A lysine on a helix of the methionine sulfoxide reductase MsrB lay beside the CDR3 loop of a designed nanobody, offering it a charged tip, a long aliphatic stem and a polar backbone. All structures and binding effects described here were calculated, and none was measured.

Target, MsrB: MTQDAHSLDSAHDIPSDSSTVSSSDSTTNYKTLSDENWKAKLSAEEYRVLRRQGTERPYTGVYEQFWEAGTYVCKGCGAELFRSETKFDAGCGWPSFYEGIASDRIREIKDYSHGMIRIEARCARCDGHLGHVFDDGPKPTGLRYCINSVSLGFMKAEE

Starting nanobody: QVQLVESGGGLVQAGGSLRLSCAASGRTIVVGTMGWFRQAPGKEREFVAAINLLGGSTYYADSVKGRFTISRDNAKNTVYLQMNSLKPEDTAVYYCAATFSTNIKGLTPEFAYYWGQGTQVTVSS

Folding the sequences together gives this model.
């Protein structure tokens, strides 16, 4: 059985499960979901930020001063985005991370809005808006992913 | 990976009560929505109840309002469904489901990220 991605580990699971189970059980291709689907799934504020590139007010997000150990995920699709170990207090009013959880989980796009050039961060799986990336961050990466709490879910580490 | 495990199902006479539990093992969802669906033989999976894990607001299908109560125990990372005044038409496999959105009406079979294996509830007349 050939696989499309060479880095995908196919040794874990036997594809003998009902891989084409009822269509209601399949993992959705999140990039093809309609805007109406997202609007129905998300709260109004989640929709505004994730799908319409809104920004939450500084110092209001649930993760701004949140330091529990665990994994931050895309609220829209559940993809893992950041580890708590990379979170730092940037003093900017939004949760900030110096590194994504893996190199392929965050898509970076030039953003020309507001009369300046910034780098927008989006979830690579669902294209949901997360925030922006700056080069004024701490070691080891020098990067600051400045992220809307509204775009994030959190899975607490197992104790 | 979030793993959801339901328990508490069984056989009960009409008018009786059962309490279902859904434990999130492994990593725990801190903010989001958890809820219950059920599926009777030959029928589509239907929504029963949901709870917002941040604020605790709840939402119920019309068929269970006033009889079922969804609740959570933050210390145990467990969501409960208290089912009172059970009827034979409540007979189904009950599934726990979870998502990260705080929109409690957004928990649908198409958009739940995690599912449990199900627990059987049988209500005899």
């Amino acid at each position: 059985m050939t696989q499309d991605a060479h880095s995908l580990d196919s040794a874990h699971d036997i594809p003998s499960d009902s891989s084409t189970v009822s269509s209601s059980d399949s993992t959705t291709n999140y990039k093809t979901l309609s805007d109406e689907n997202w609007k129905a799934k998300l709260s109004a504020e989640e929709y505004r930020v994730l799908r319409r590139q809104g920004t939450e007010r500084p110092y209001t997000g649930v993760y701004e001063q949140f330091w529990e150990a665990g994994t931050y995920v895309c609220k829209g699709c559940g993809a893992e985005l950041f580890r708590s170990e990379t979170k730092f207090d940037a003093g900017c009013g939004w949760p900030s991370f110096y590194e994504g959880i893996a190199s392929d989980r965050i898509r970076e796009i030039k953003d020309y809005s507001h009369g300046m050039i910034r780098i927008e961060a989006r979830c690579a799986r669902c294209d949901g808006h997360l925030g922006h990336v700056f080069d004024d961050g701490p070691k080891p990466t020098g990067l600051r992913y400045c992220i809307n709490s509204v775009s994030l879910g959190f899975m607490k580490a197992e104790e | 990976q979030v793993q959801l495990v339901e328990s508490g199902g069984g056989l009960v006479q009409a008018g009786g009560s059962l309490r279902l539990s859904c434990a999130a093992s492994g990593r725990t969802i801190v903010v989001g929505t958890m809820g219950w669906f059920r599926q009777a033989p030959g029928k589509e999976r239907e929504f029963v109840a949901a709870i917002n894990l941040l604020g605790g607001s709840t939402y119920y299908a019309d068929s269970v309002k006033g009889r079922f109560t969804i609740s959570r125990d933050n210390a145990k990372n467990t969501v409960y469904l208290q089912m009172n005044s059970l009827k034979p038409e409540d007979t189904a496999v009950y599934y726990c489901a979870a998502t990260f959105s705080t929109n409690i009406k957004g928990l649908t079979p198409e958009f739940a990220y995690y599912w449990g294996q199900g627990t059987q509830v049988t209500v005899s007349s």

Residues are numbered sequentially along each chain, without an antibody numbering scheme. Every substitution was made in the nanobody, and each mutant was compared with the parent sequence, the best design up to that point.

## Mutant 1: N103->H

N103 in CDR3 hydrogen-bonded to the backbone of target A40 and L42 and lay against K41, L42 and S43. With histidine there, predicted binding was reduced. No reliable pose emerged, perhaps because the ring could not reproduce the compact amide's fit to the backbone.

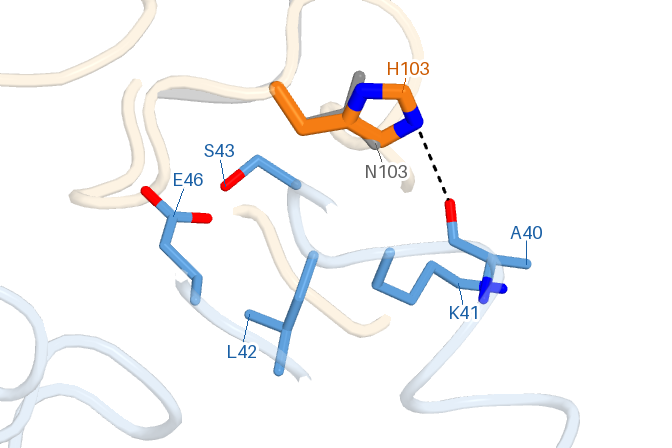
N103->H beside target A40, K41, L42 and S43, with the old side chain gray, the new one orange and target residues blue. Here and below, any dashes link polar atoms that lie close in one sampled model; the discussion ignores those that don't recur across predictions.

## Mutant 2: L54->I

L54 in CDR2 made no persistent contact with MsrB. Its replacement left predicted binding unchanged. Isoleucine also stayed clear of the target, so the altered branching probably had little to act on.

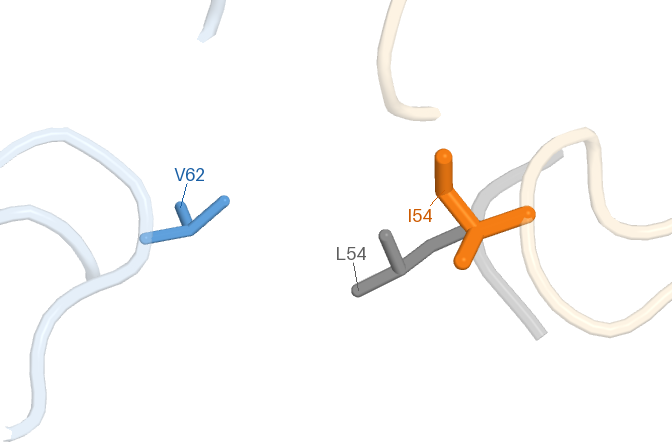
L54->I, shown with target V62.

## Mutant 3: V30->H

V30 in CDR1 rested on target F154, and their backbones were hydrogen-bonded. Predicted binding was unchanged by histidine. The ring hydrogen-bonded to target Y63 and touched F66, F154 and K156, while the backbone bond survived. The added contacts may only have repaid the cost of shielding a polar ring from water.

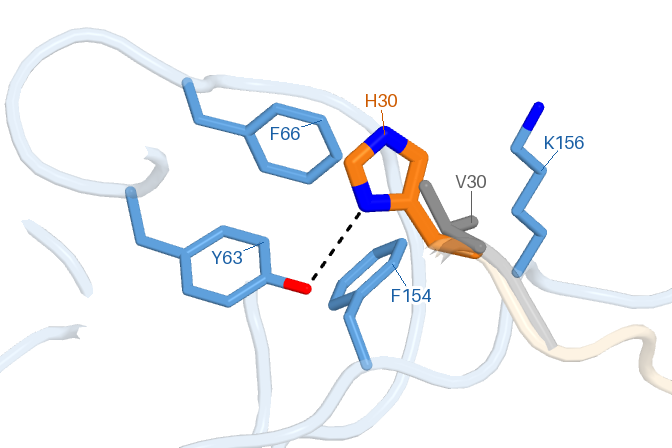
V30->H among target Y63, F66, F154 and K156.

## Mutant 4: Y113->I

Y113 in CDR3 contacted target Y30, C77 and G78 and hydrogen-bonded to the backbone of G76 and C77. Isoleucine was predicted to improve binding, and the mutant became the parent sequence. The pose shifted, and I113 touched only C77 and G78. Lost contacts do not explain a gain, although a smaller side chain may have let the loop settle better.

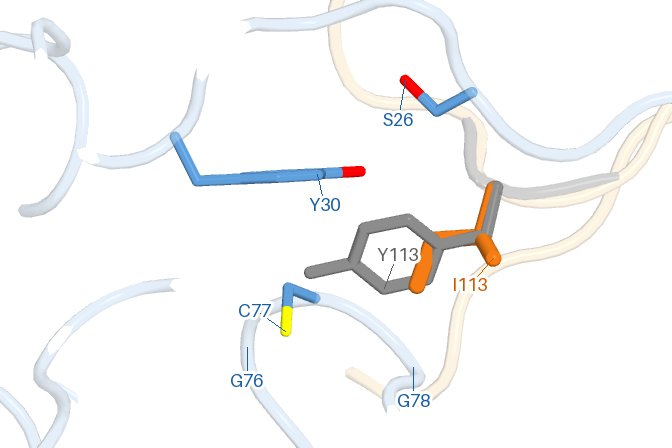
Y113->I near target Y30, G76, C77 and G78, with the old binder laid onto the new pose.

## Mutant 5: F111->K

F111 in CDR3 lay against target L33, N37 and K41, and its backbone hydrogen-bonded to K41. Lysine was strongly disfavored by the calculation. The complex could not be modelled with confidence, plausibly because a positive charge had replaced a nonpolar ring next to K41.

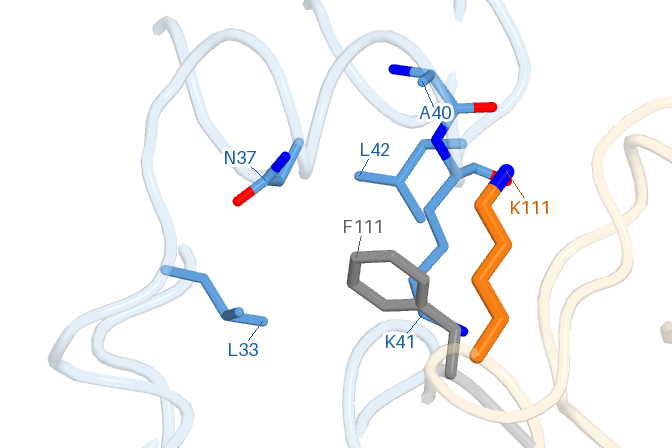
F111->K near target L33, N37 and K41, with the mutant laid onto the earlier pose.

## Mutant 6: T102->G

T102 in CDR3 hydrogen-bonded to target E46 through both backbone and side chain. Glycine left predicted binding unchanged. The backbone bond persisted in a shifted pose, suggesting that the hydroxyl was dispensable.

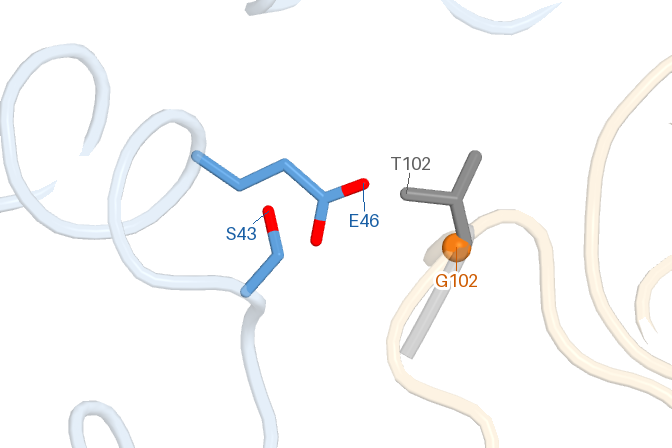
T102->G beside target S43 and E46.

## Mutant 7: T28->L and S101->R

The backbone of CDR1 residue T28 paired with that of target K156, while S101 in CDR3 hydrogen-bonded to target E46 and the K41 backbone. Together, the substitutions were predicted to impair binding severely. No dependable pose was found. Arginine may have crowded the space that serine occupied, but neither substitution was tested alone.

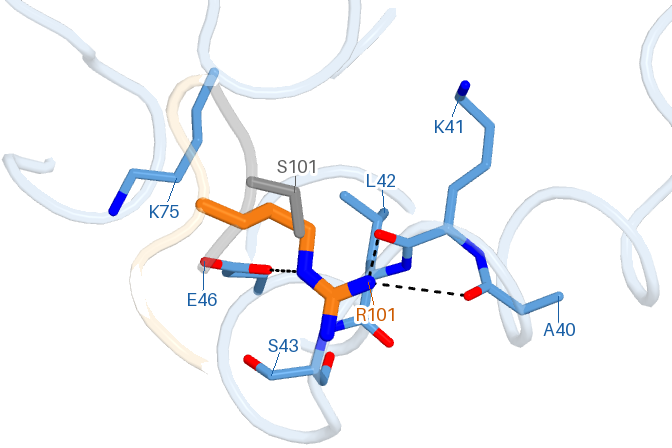
S101->R near target K41, L42, E46 and K75.

## Mutant 8: V30->I

In the current parent sequence, V30 touched target F154 and K156 and kept its backbone bond to F154. Predicted binding was unchanged with isoleucine. The pose moved and that bond disappeared, but the packing remained and nanobody T108 reached target K41. Position 30 thus seemed tolerant of different side chains.

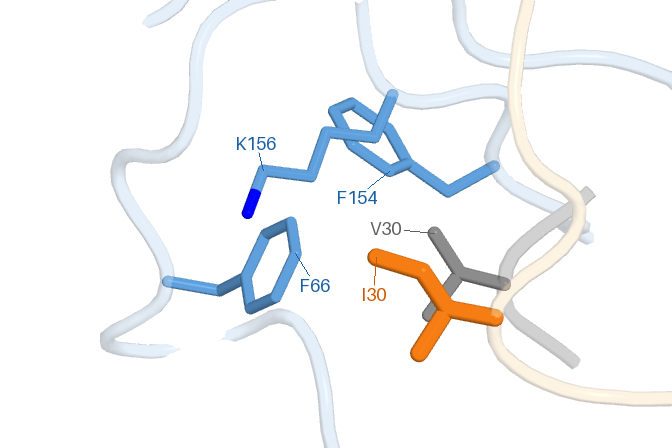
V30->I near target F66, F154 and K156.

## Mutant 9: F111->L

Leucine replaced the ring that touched target L33, N37 and K41. Predicted binding was reduced. In a shifted pose, L111 retained L33 and K41, including the backbone bond, but lost N37. Taken with the lysine mutant, this suggested that the site preferred a broad nonpolar surface.

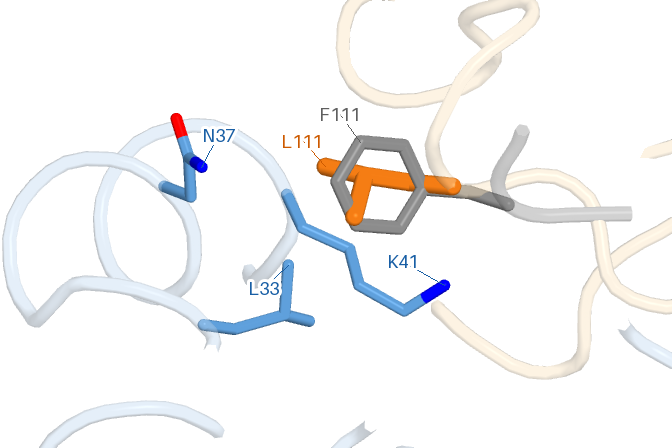
F111->L against target L33, N37 and K41.

## Mutant 10: P109->Y

P109 in CDR3 had no stable partner on MsrB. Tyrosine was neither favored nor disfavored by the calculation. It only grazed target A5 as the pose shifted and nanobody T108 met target K41, so the ring probably found little useful surface.

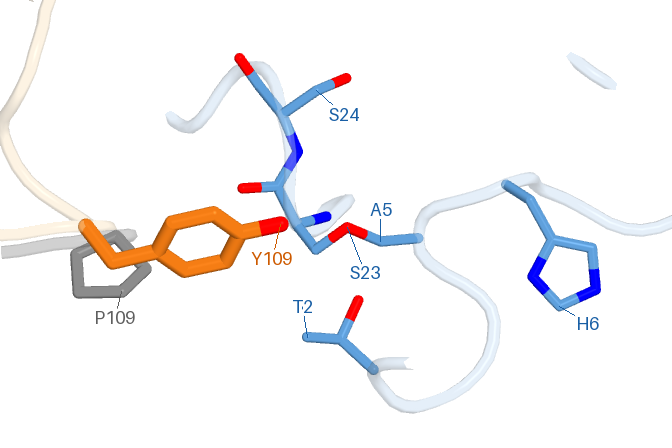
P109->Y near target A5, H6, S23 and S24.

## Mutant 11: G106->N

G106 in CDR3 brushed target A40 and K41. With asparagine, predicted binding was unchanged. N106 made no lasting contact, and the pose shifted. Nanobody E110 gained a backbone hydrogen bond to target K41, while N103 lost bonds to the K41 and L42 backbone and V2 left M155. Gains and losses may have balanced.

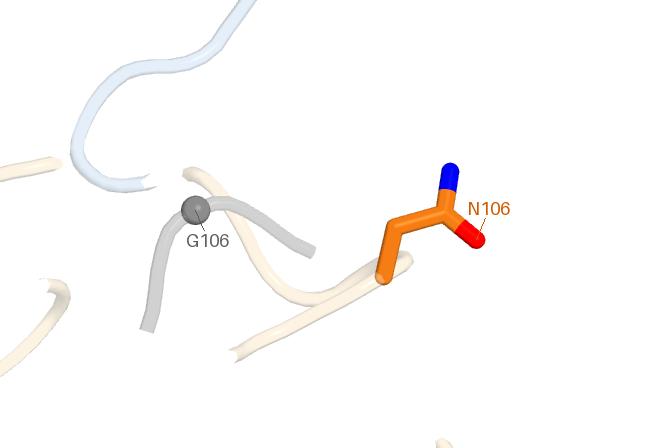
G106->N with the old binder laid onto the new pose and no target residue close enough to draw.

## Mutant 12: I113->L

I113 rested on target C77 and G78. Exchanging it for leucine left predicted binding unchanged. After a shift in pose, L113 touched only C77, implying that the exact aliphatic shape mattered little.

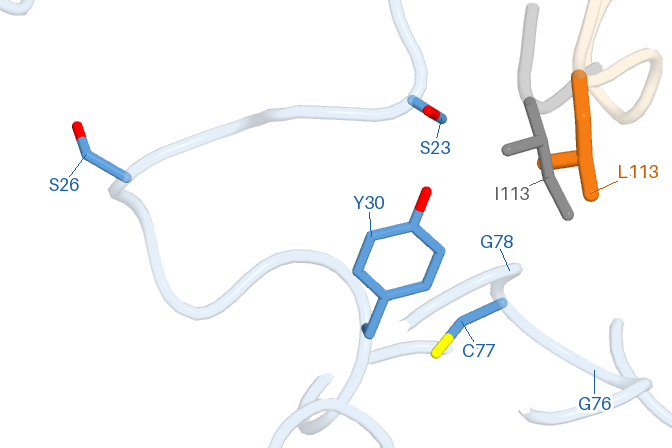
I113->L near target Y30, C77 and G78.

## Mutant 13: T28->I

Nanobody T28 met target K156 through a backbone hydrogen bond. Isoleucine was favored by the calculation and was carried forward. The bond remained, the pose shifted, and nanobody G26 gained a backbone hydrogen bond to target E158. Isoleucine is β-branched like threonine and may have preserved the extended backbone, but no new side-chain contact accounted for the gain.

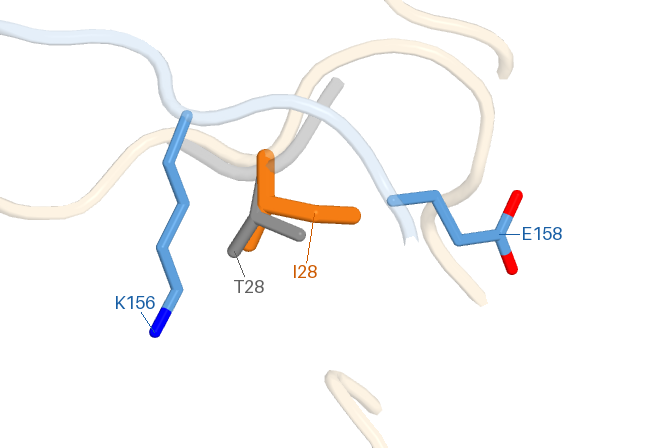
T28->I beside target K156 and E158.

## Mutant 14: F100->W and I113->E

F100 in CDR3 covered target V73, K75, G78, G153 and M155, while I113 now touched only C77. Predicted binding was improved, and both substitutions entered the parent sequence.

W100 kept the old contacts and added target F154, and E113 formed a salt bridge with K41 while still touching C77. As the pose shifted, nanobody I28 packed against target K156 and S101 against L42, whereas the bonds from G26 to E158 and from N103 to the K41 backbone were lost. The larger ring and the complementary charge could each have helped, but this mutant did not separate them.

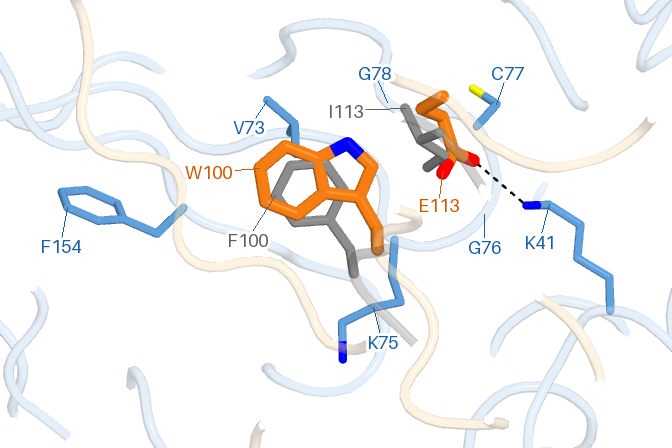
F100->W and I113->E with target K41, V73, K75, C77 and F154.

## Mutant 15: T102->N

T102 still engaged target E46 through backbone and side chain. Asparagine left predicted binding unchanged. The pose moved and, as with glycine, only the backbone bond remained, again suggesting that the side chain contributed little.

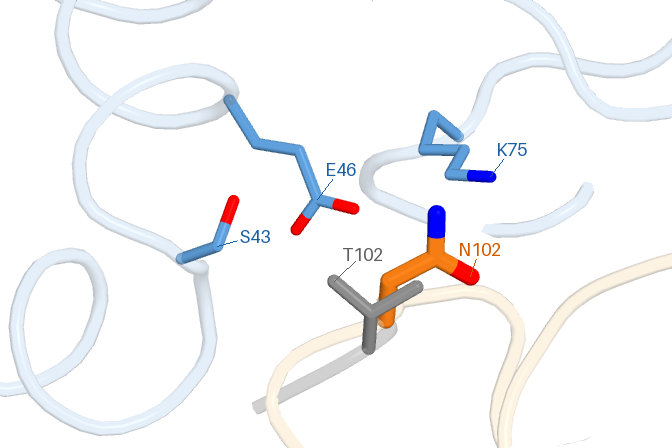
T102->N near target S43, E46 and K75.

## Mutant 16: E113->P

E113 paired with target K41 and touched C77. Proline was predicted to impair binding. It made no sustained contact, and in the shifted pose nanobody S101 lost its packing against target L42. Both the missing charge and proline's constrained backbone may have contributed.

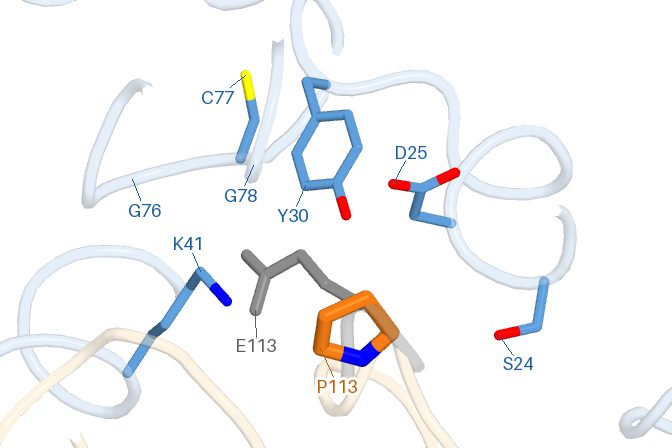
E113->P near target K41, G76, C77 and G78.

## Mutant 17: R27->Y and G106->T

R27 in CDR1 formed a salt bridge with target E80, hydrogen-bonded to T71 and touched M155 and E158; G106 lightly contacted target A40 and K41. Predicted binding was sharply reduced in the double mutant.

Y27 retained only M155, while T106 packed against A40 and hydrogen-bonded to the K41 backbone. The pose shifted, and nanobody F111 left target L33. Loss of the arginine's polar contacts was a plausible cause, though the threonine could not be excluded.

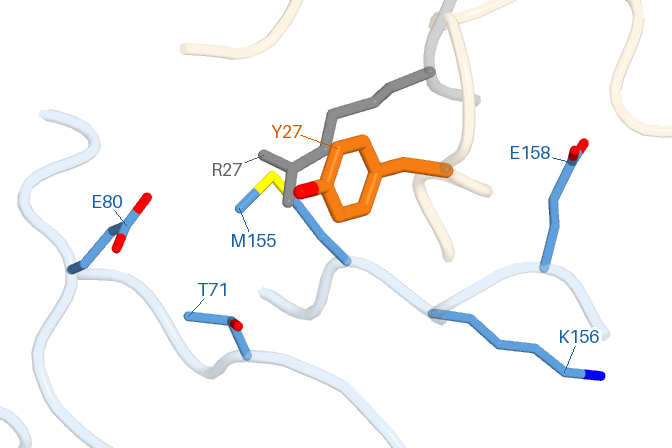
R27->Y near target T71, E80, M155 and E158.

## Mutant 18: E113->L

Leucine replaced the glutamate that bridged to target K41 and touched C77. The substitution was disfavored by the calculation. L113 contacted target Y30 and C77 in a shifted pose, nanobody Q1 gained a backbone hydrogen bond to target E80, and F111 lost L33. Because leucine had earlier matched isoleucine, this result suggested that glutamate contributed to the gain in mutant 14, probably through its salt bridge.

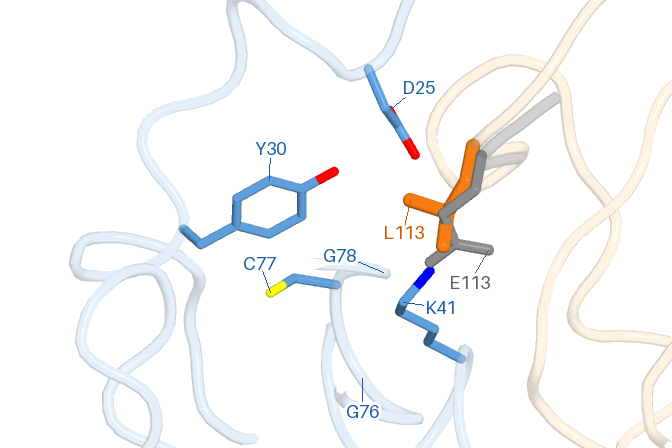
E113->L near target Y30, K41, C77 and G78.

## The design and its target

Mutant 14 was the best design overall. It differed from the starting nanobody by T28->I, F100->W and Y113->E, its interface was modelled with confidence, and its predicted binding was greatly improved.

Final nanobody: QVQLVESGGGLVQAGGSLRLSCAASGRIIVVGTMGWFRQAPGKEREFVAAINLLGGSTYYADSVKGRFTISRDNAKNTVYLQMNSLKPEDTAVYYCAATWSTNIKGLTPEFAEYWGQGTQVTVSS

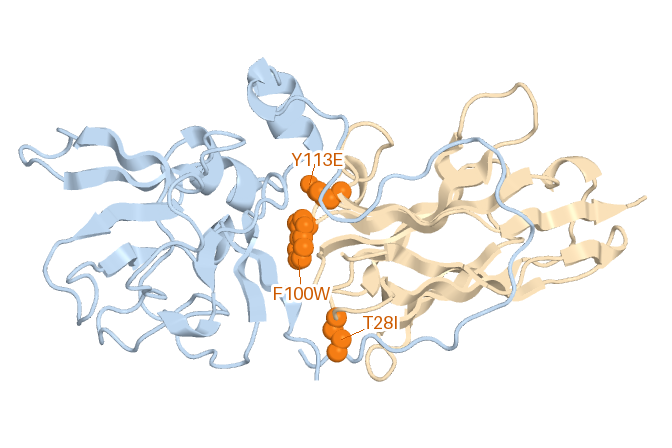
The final complex, with MsrB pale blue, the nanobody pale orange and side chains that differ from the start as orange spheres.

The predictions favored a binder that surrounded target K41, with a phenylalanine at 111 against its stem and L33, and a glutamate at 113 opposite its charge. They also favored the small amide of N103 against the nearby target backbone. The best design placed a large aromatic at 100 across target V73, K75 and G153 to M155, although tryptophan's own benefit was never isolated.

In CDR1, the calculation favored isoleucine at 28, whose backbone paired with target K156. R27, facing target E80, and the small polar S101, facing E46, appeared worth keeping, on the weaker evidence of double mutants. Nanobody positions 30, 54, 102 and 109, and asparagine at 106, offered room for variation without predicted gain.

The substitutions to avoid, according to the predictions, were lysine or leucine at 111, histidine at 103, and proline or leucine in place of E113, along with the pairs L28 with R101 and Y27 with T106.